The target is a bacterial DUF5615 domain-containing protein.

Target sequence: MKLLFDQNLSFKLVQRLTVSFPGSKHIRDFALVREMDESIWVFAAKNGFTIVSKDSDFVHLSMVQGHPPKVVHVRFGNCSTNTILDRMIAHEHAIKEFISDSDESFLVLE

Starting nanobody binder, numbered sequentially like the target: QVQLVESGGGLVQAGGSLRLSCAASGRTSSILAVGWFRQAQGKEREFVATIFVIYGKTYYTNSVKGRFTISRDDATNTVYLQMNSLKPEDTAIYYCAANAGRAMGRITRLSSYNYWGQGTQVTVSS

Predicted structure:
Amino acid sequence: MKLLFDQNLSFKLVQRLTVSFPGSKHIRDFALVREMDESIWVFAAKNGFTIVSKDSDFVHLSMVQGHPPKVVHVRFGNCSTNTILDRMIAHEHAIKEFISDSDESFLVLE
Amino acid sequence: QVQLVESGGGLVQAGGSLRLSCAASGRTSSILAVGWFRQAQGKEREFVATIFVIYGKTYYTNSVKGRFTISRDDATNTVYLQMNSLKPEDTAIYYCAANAGRAMGRITRLSSYNYWGQGTQVTVSS
Repeated sequence: MKLLFDQNLSFKLVQRLTVSFPGSKHIRDFALVREMDESIWVFAAKNGFTIVSKDSDFVHLSMVQGHPPKVVHVRFGNCSTNTILDRMIAHEHAIKEFISDSDESFLVLE
Repeated sequence: QVQLVESGGGLVQAGGSLRLSCAASGRTSSILAVGWFRQAQGKEREFVATIFVIYGKTYYTNSVKGRFTISRDDATNTVYLQMNSLKPEDTAIYYCAANAGRAMGRITRLSSYNYWGQGTQVTVSS
């Protein structure tokens, strides 16, 4: 269950989530930071990533197209990277169940 | 739990307008999306329109784009379907549906919605 973090989330999250979500990457790791959302979408689907994002643009694609890829929309508000990390860990089970055990295409975390 | 109650159906002449209402009660803070489906006699239930509550985004099936408008009143937890330029082929039972959860699939799938109203009849005469 590998995650792909978009530009609105710190790349430092990847390092700190390695135990919970092995193989996770940031879009900067693939030179995708300046790419269109559709390009990131196609890349994530092809490479088996779940997209994690703070904005709703990937949710819009998911509503119409379904999965793959699956999308996690982080709506924690304005908070530090450490708070985002703590909440991601607190939702680890829910995220893993969503990715592996459901036919749902996006998940909203608040 | 969420309860959905539709109203506003009726008989109308082709070219006319109706406004359907879907009043939500119960755990309405958990509602992610509210949509309308319709079922003509002898046919499968089909997607009409959906609004995402937290995003304010709307989606329509092609045959109703430009004629139907879905909207929501946040204060009353009520979703509306304004149906203009009605045609006889719009005749159906219209169902309000909701996803009350944190995860969802495609908006056109019946299984993406876990709560349903009882339906309201819309009949468009020629």

All structures and binding effects here are computed, not measured.

Problem. Binder F52 touches target M63 and F106, while binder Y59 hydrogen-bonds to target H60 and touches M63 and V64. How does F52W+Y59H alter predicted recognition?

Solution. It worsens greatly. W52 keeps only M63, and H59 makes no lasting contact. Lost hydrophobic packing probably contributes.

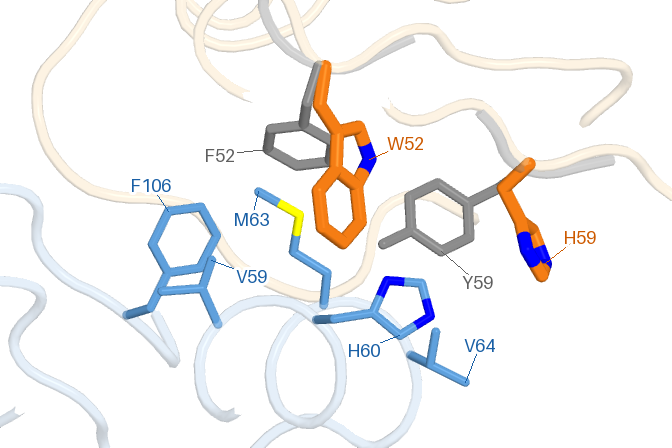
F52W+Y59H near target H60, M63, V64 and F106, with old side chains gray, new ones orange and target residues blue. The close-ups each come from a single predicted structure, whose polar contacts are dashed; some don't hold up in repeat predictions, and the text doesn't count them.

Problem. Binder G105 grazes target M63 and residues 104–106; binder I107 meets M63 through side chain and backbone. Does G105R+I107T favour or disfavour predicted binding?

Solution. It disfavours it. R105 gains a salt bridge to target D103, but T107 loses the backbone hydrogen bond and binder A103 leaves target F98. Arginine may crowd the loop.

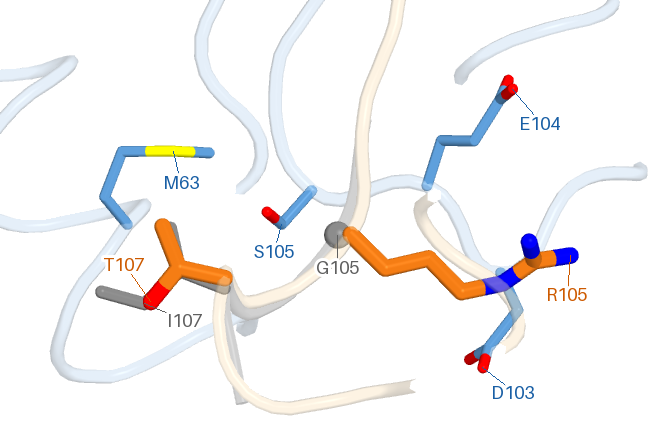
G105R+I107T near target M63, D103 and E104.

Problem. Binder R102 bonds to target V108's backbone and E110's charge, R106 touches target Q65 and G66, and I107 meets M63. Does R102K+R106K+I107P bind less well than the best design so far?

Solution. No, it is predicted to bind better, and is carried forward. Yet the E110 salt bridge and hydrogen bonds to the Q65 and M63 backbones disappear. Proline may stiffen the loop, though the contacts leave the gain unexplained.

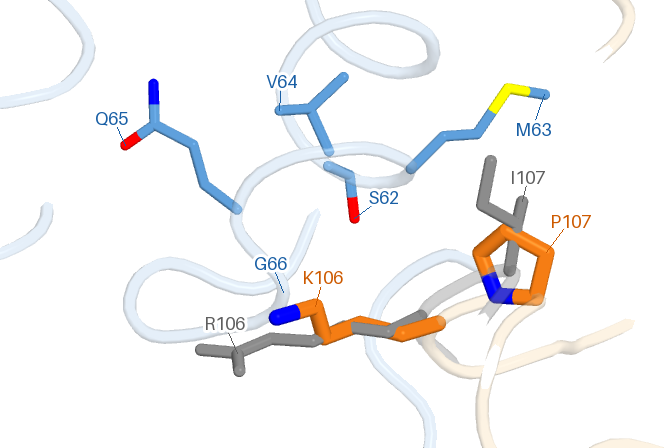
R106K+I107P near target M63, Q65 and G66.

Problem. Binder M104 pairs with the backbone of target S105 and F106 and rests against F106; binder P107 touches target M63. How does M104F+P107A stack up against the best design so far?

Solution. Its predicted binding falls behind. F104 reaches M63 and A107 restores a backbone bond there, but binder L32 loses F106 and binder Y55 loses target H60 and M63. The ring may displace its neighbours.

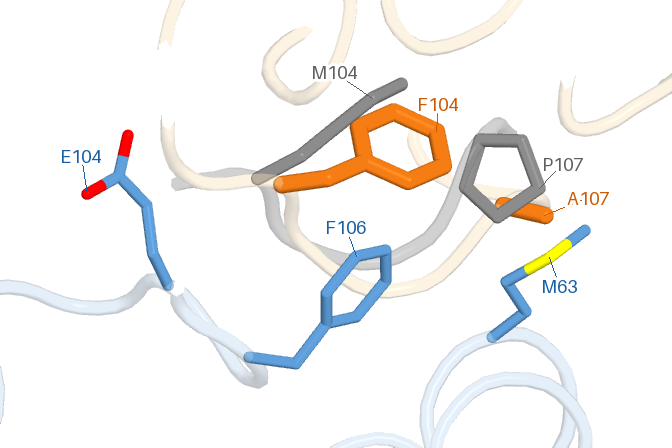
M104F+P107A near target M63, E104 and F106.

Problem. Binder T58 and T108 make no lasting target contact. Does T58I+T108D leave affinity intact?

Solution. Predicted affinity actually increases, and both replacements stay. Neither new residue engages the target, but binder Y55 now reaches target V108, suggesting an indirect effect.

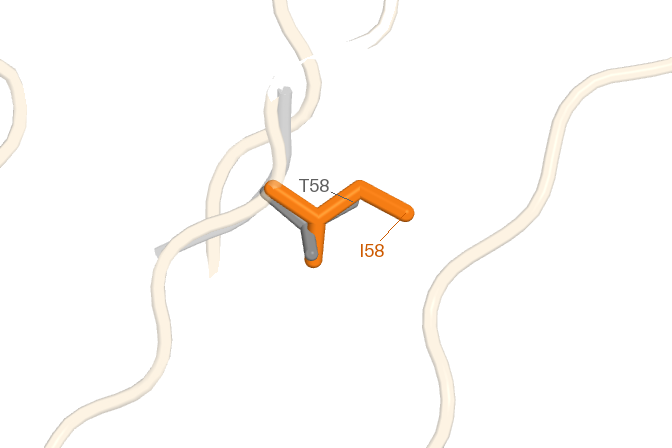
T58I, with no target residue close enough to draw.

Problem. Binder K102 bonds to target V108's backbone, and binder A103 nestles against target F98, E104 and L107. How does K102R+A103D alter recognition?

Solution. Predicted recognition is essentially unchanged, so neither is kept. Those contacts persist. The new aspartate lies near negative target E104, a repulsion perhaps offset by binder R109's new salt bridge to E104.

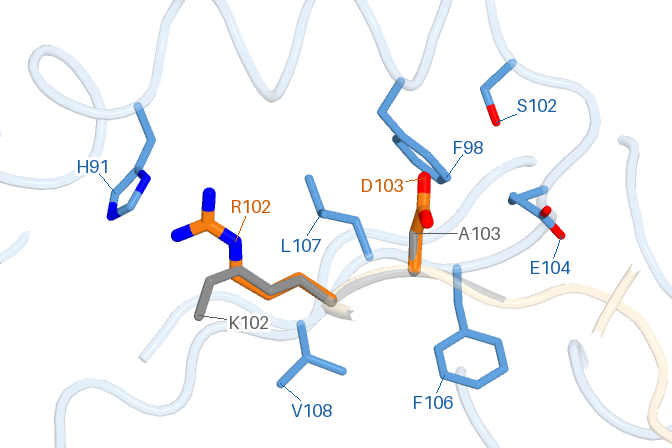
K102R+A103D near target F98, E104, L107 and V108.

Problem. Binder K102 and M104 pair with the target strand at V108 and S105–F106. Does K102R+M104F favour or disfavour binding?

Solution. It disfavours predicted binding. The pairing survives and R102 adds a hydrogen bond to target H91, but position 104 loses one to S105. Since the previous variant tolerated K102R, phenylalanine is the likelier cause.

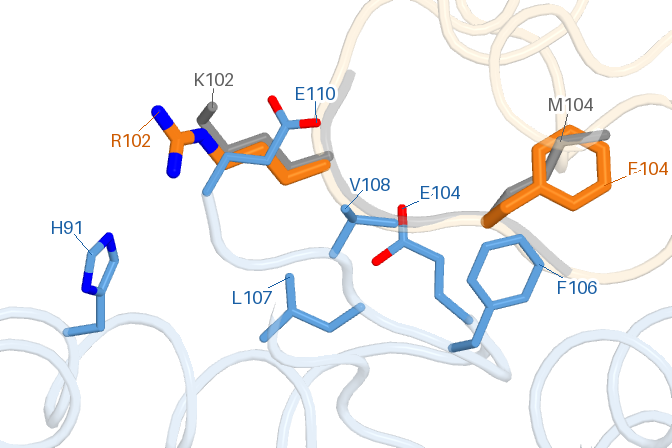
K102R+M104F near target H91, F106 and V108.

Problem. Binder V34 has no lasting target contact, K57 touches target H60 and M63, and M104 lies against target F106. Does V34T+K57F+M104F bind less well than the best design so far?

Solution. Yes, far less well in the prediction. F57 trades M63 for target V59, F104 reaches M63, and binder Y55 loses it. The added rings may disturb packing along this helix.

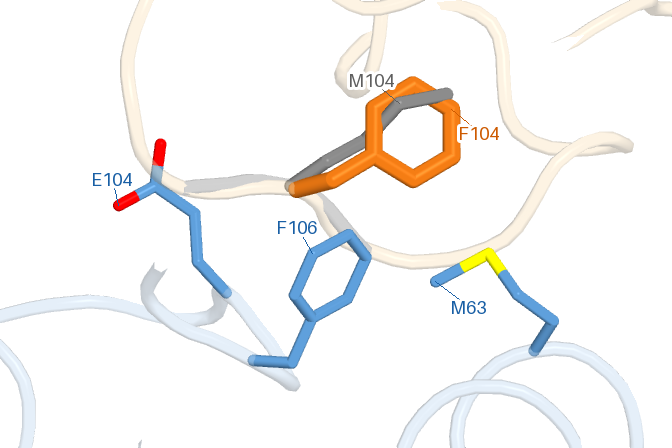
M104F near target M63, E104 and F106.

Problem. Binder Y55 touches target S56, V59, M63 and V108 and hydrogen-bonds to H73. Binder G105 skims the target strand, and P107 touches M63. How does Y55N+G105P+P107F stack up on predicted binding?

Solution. It falls far behind, and no reliable complex emerges. Asparagine may cover too little surface, and proline may distort the strand pairing.

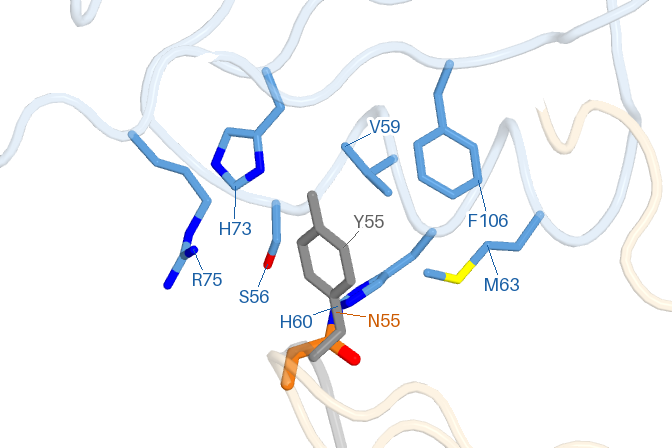
Y55N laid onto the earlier design's pose, near target V59, M63 and H73.

Problem. Binder I54, K102 and P107 touch target R75, V108 and M63, respectively. Does I54L+K102N+P107A leave affinity intact?

Solution. Yes, predicted affinity is about the same, and the variant is set aside. L54 keeps R75, N102 keeps its backbone bond, and A107 gains one to M63. New bonds may balance the packing that binder Y55 loses.

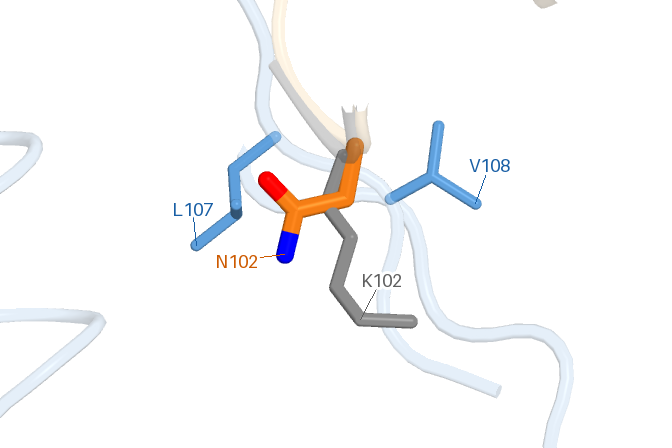
K102N near target L107 and V108.

Problem. Binder F52 touches target M63 and F106, Y55 bonds to target H73, and G105 grazes the target strand. How does F52L+Y55K+G105S alter recognition?

Solution. Predicted recognition worsens sharply, leaving no trustworthy arrangement to inspect. Lysine plausibly suits the partly hydrophobic site of Y55 poorly, though no replacement is isolated.

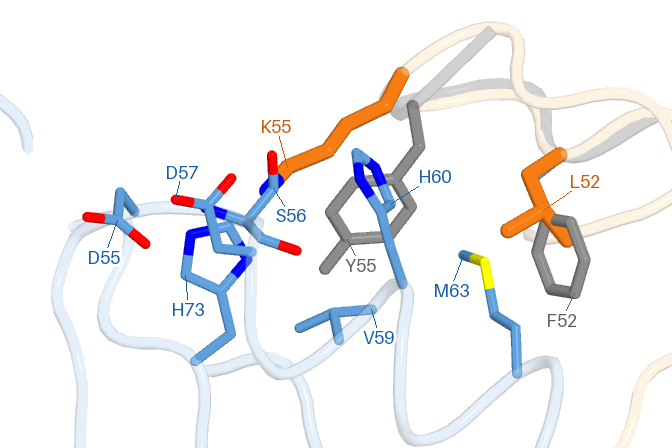
F52L+Y55K laid onto the earlier design's pose, near target V59, M63 and H73.

Problem. Binder Y59 touches target M63 and V64, while binder M104 and G105 lie along target S105 and F106. Does Y59D+M104L+G105Q favour or disfavour binding?

Solution. It strongly disfavours predicted binding, and the binder's placement becomes uncertain. Aspartate may suit the hydrophobic helix face badly, and glutamine may not fit where glycine does.

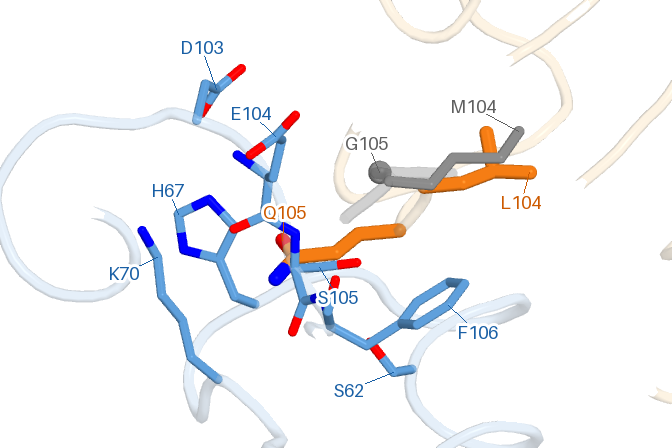
M104L+G105Q laid onto the earlier design's pose, near target E104, S105 and F106.

Problem. Binder I54 leans on target R75, and binder Y59 on target M63 and V64. Does I54L+Y59F bind less well than the best design so far?

Solution. No, it is predicted to bind about as well, and is not adopted. Both positions retain their contacts, suggesting that the ring at 59 matters more than its hydroxyl.

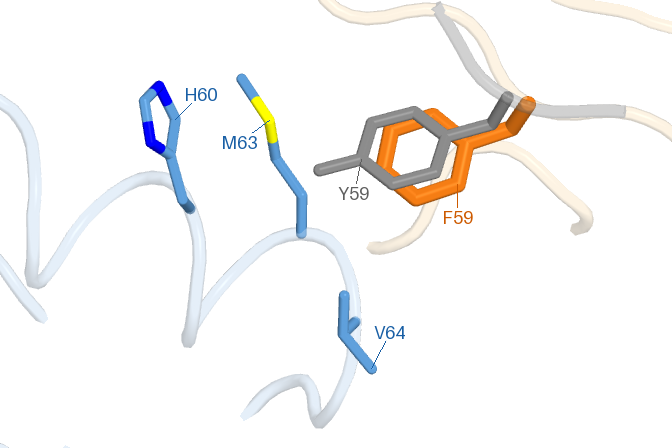
Y59F near target H60, M63 and V64.

Problem. Binder Y55 spans target S56, V59, M63, H73 and V108; binder G105 brushes target residues 104–106. How does Y55W+G105P stack up on binding?

Solution. It is predicted to trail far behind, without a dependable binding position. Tryptophan may be too large, or proline too restrictive.

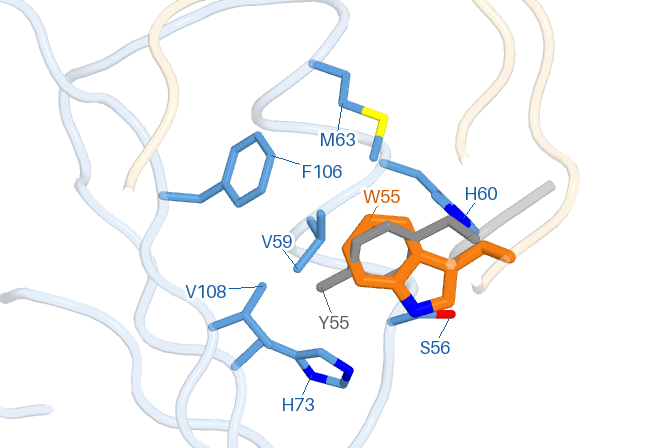
Y55W near target S56, V59, M63 and H73.

Problem. Binder K57 touches target H60 and M63, M104 touches target F106, and K106 touches target Q65 and G66. Does K57Y+M104F+K106R leave affinity intact?

Solution. No, predicted affinity drops steeply. Y57 and R106 gain hydrogen bonds to target S56 and V64, but R106 leaves Q65 and binder A103 leaves target F98. Every M104F variant has fared worse, which casts suspicion on that ring.

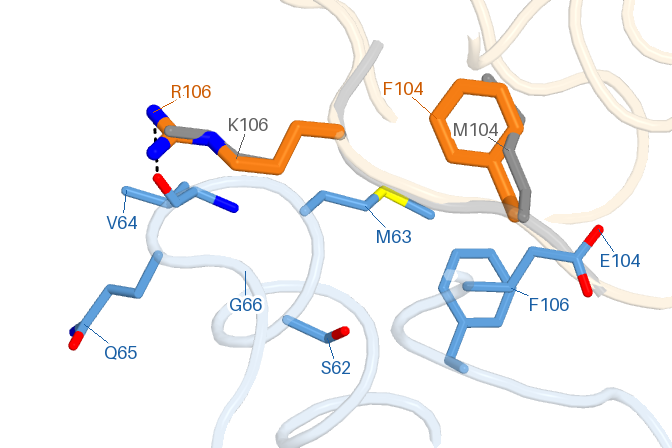
M104F+K106R near target V64, Q65, G66 and F106.

Problem. Binder F52 touches target M63 and F106, V53 has no lasting target contact, and K57 touches target H60 and M63. How does F52I+V53L+K57M alter recognition?

Solution. Predicted recognition improves, and all three are carried forward. I52 keeps M63, L53 stays clear of the target, and M57 lies along target S56, V59 and H60. Binder Y55 shifts toward F106, and binder Y59 hydrogen-bonds to H60. Flexible, uncharged methionine may suit this helix, but the credit belongs to the set.

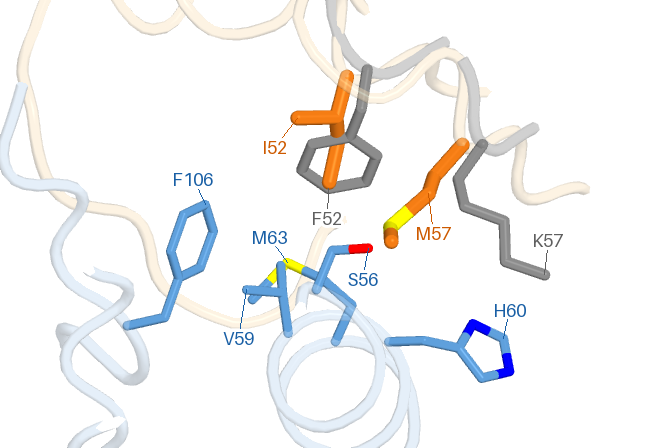
F52I+K57M near target S56, V59, H60 and M63.

Problem. Binder L32 and M104 touch target F106, and binder A103 sits against target F98, E104 and L107. Does L32I+A103Y+M104A favour or disfavour binding?

Solution. It heavily disfavours predicted binding. Y103 gains a hydrogen bond to target E97, but I32 leaves F106, A104 offers it less surface, and binder K102 loses a salt bridge it had regained with target E110. Thinner coverage of F106 may contribute.

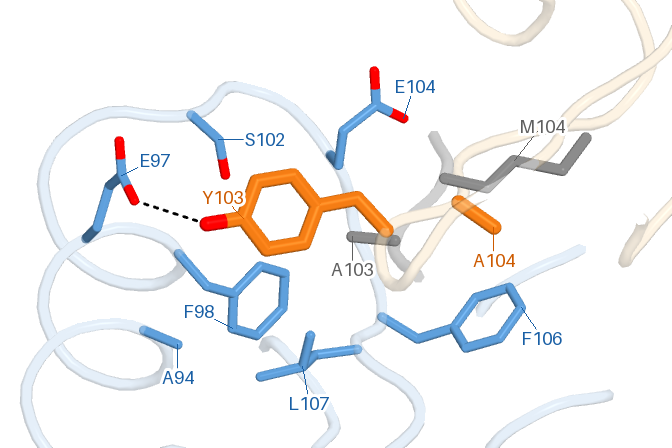
A103Y+M104A near target E97, F98 and F106.

Problem. Binder Y55 touches target S56, V59 and F106 and bonds to H73; binder K106 touches target Q65 and G66 and bonds to V64's backbone. Does Y55H+K106R bind less well than the best design so far?

Solution. Yes, predicted binding is weaker. H55 keeps the same partners, but R106 retains only G66. Either those lost contacts or the smaller ring could be responsible.

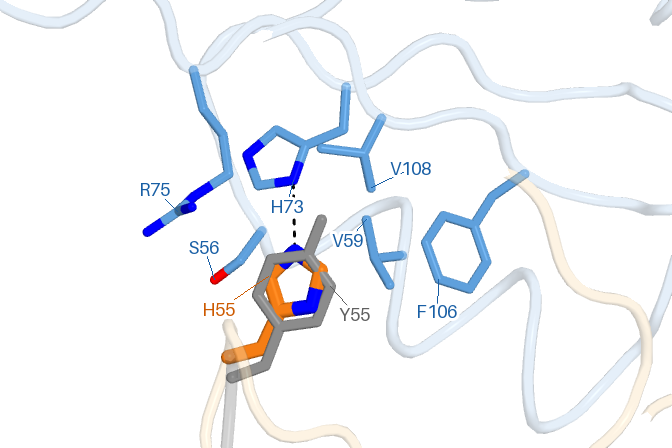
Y55H near target S56, V59, H73 and F106.

The best design overall carries F52I+V53L+K57M+T58I+R102K+R106K+I107P+T108D. It has a confidently modelled interface and is predicted to bind far better than the start.

Final sequence: QVQLVESGGGLVQAGGSLRLSCAASGRTSSILAVGWFRQAQGKEREFVATIILIYGMIYYTNSVKGRFTISRDDATNTVYLQMNSLKPEDTAIYYCAANAGKAMGKPDRLSSYNYWGQGTQVTVSS

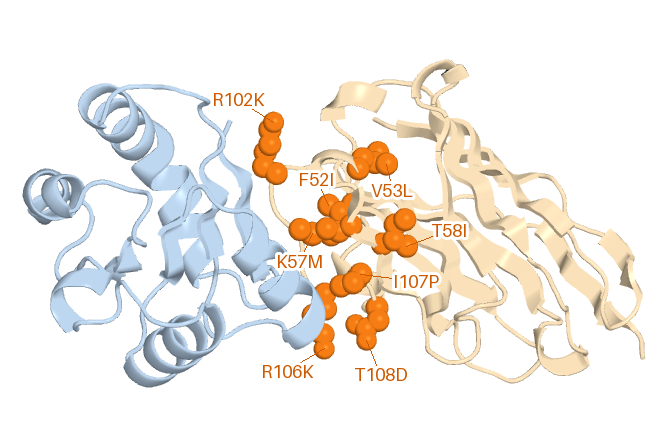
The final complex, with the target pale blue, the binder pale orange and side chains changed from the start as orange spheres.

The predictions favour a binder that covers two neighbouring target surfaces. Along the target's S56–G66 stretch, they favour binder tyrosine at 55, which also bonds to target H73, a six-membered aromatic ring at 59, and the combinations I52 with M57 and K106 with P107. Along the target's S105–V108 strand, they favour backbone pairing through binder 102 and 104, with methionine at 104 and leucine at 32 covering target F106. Binder 102 tolerates several polar side chains, and 54 accepts isoleucine or leucine.

They argue against rings at binder 57 or 104 and against replacing Y55 or G105, although these changes were tried only in combination. Extra hydrogen bonds or salt bridges are no guarantee of better predicted binding, especially when hydrophobic packing is lost.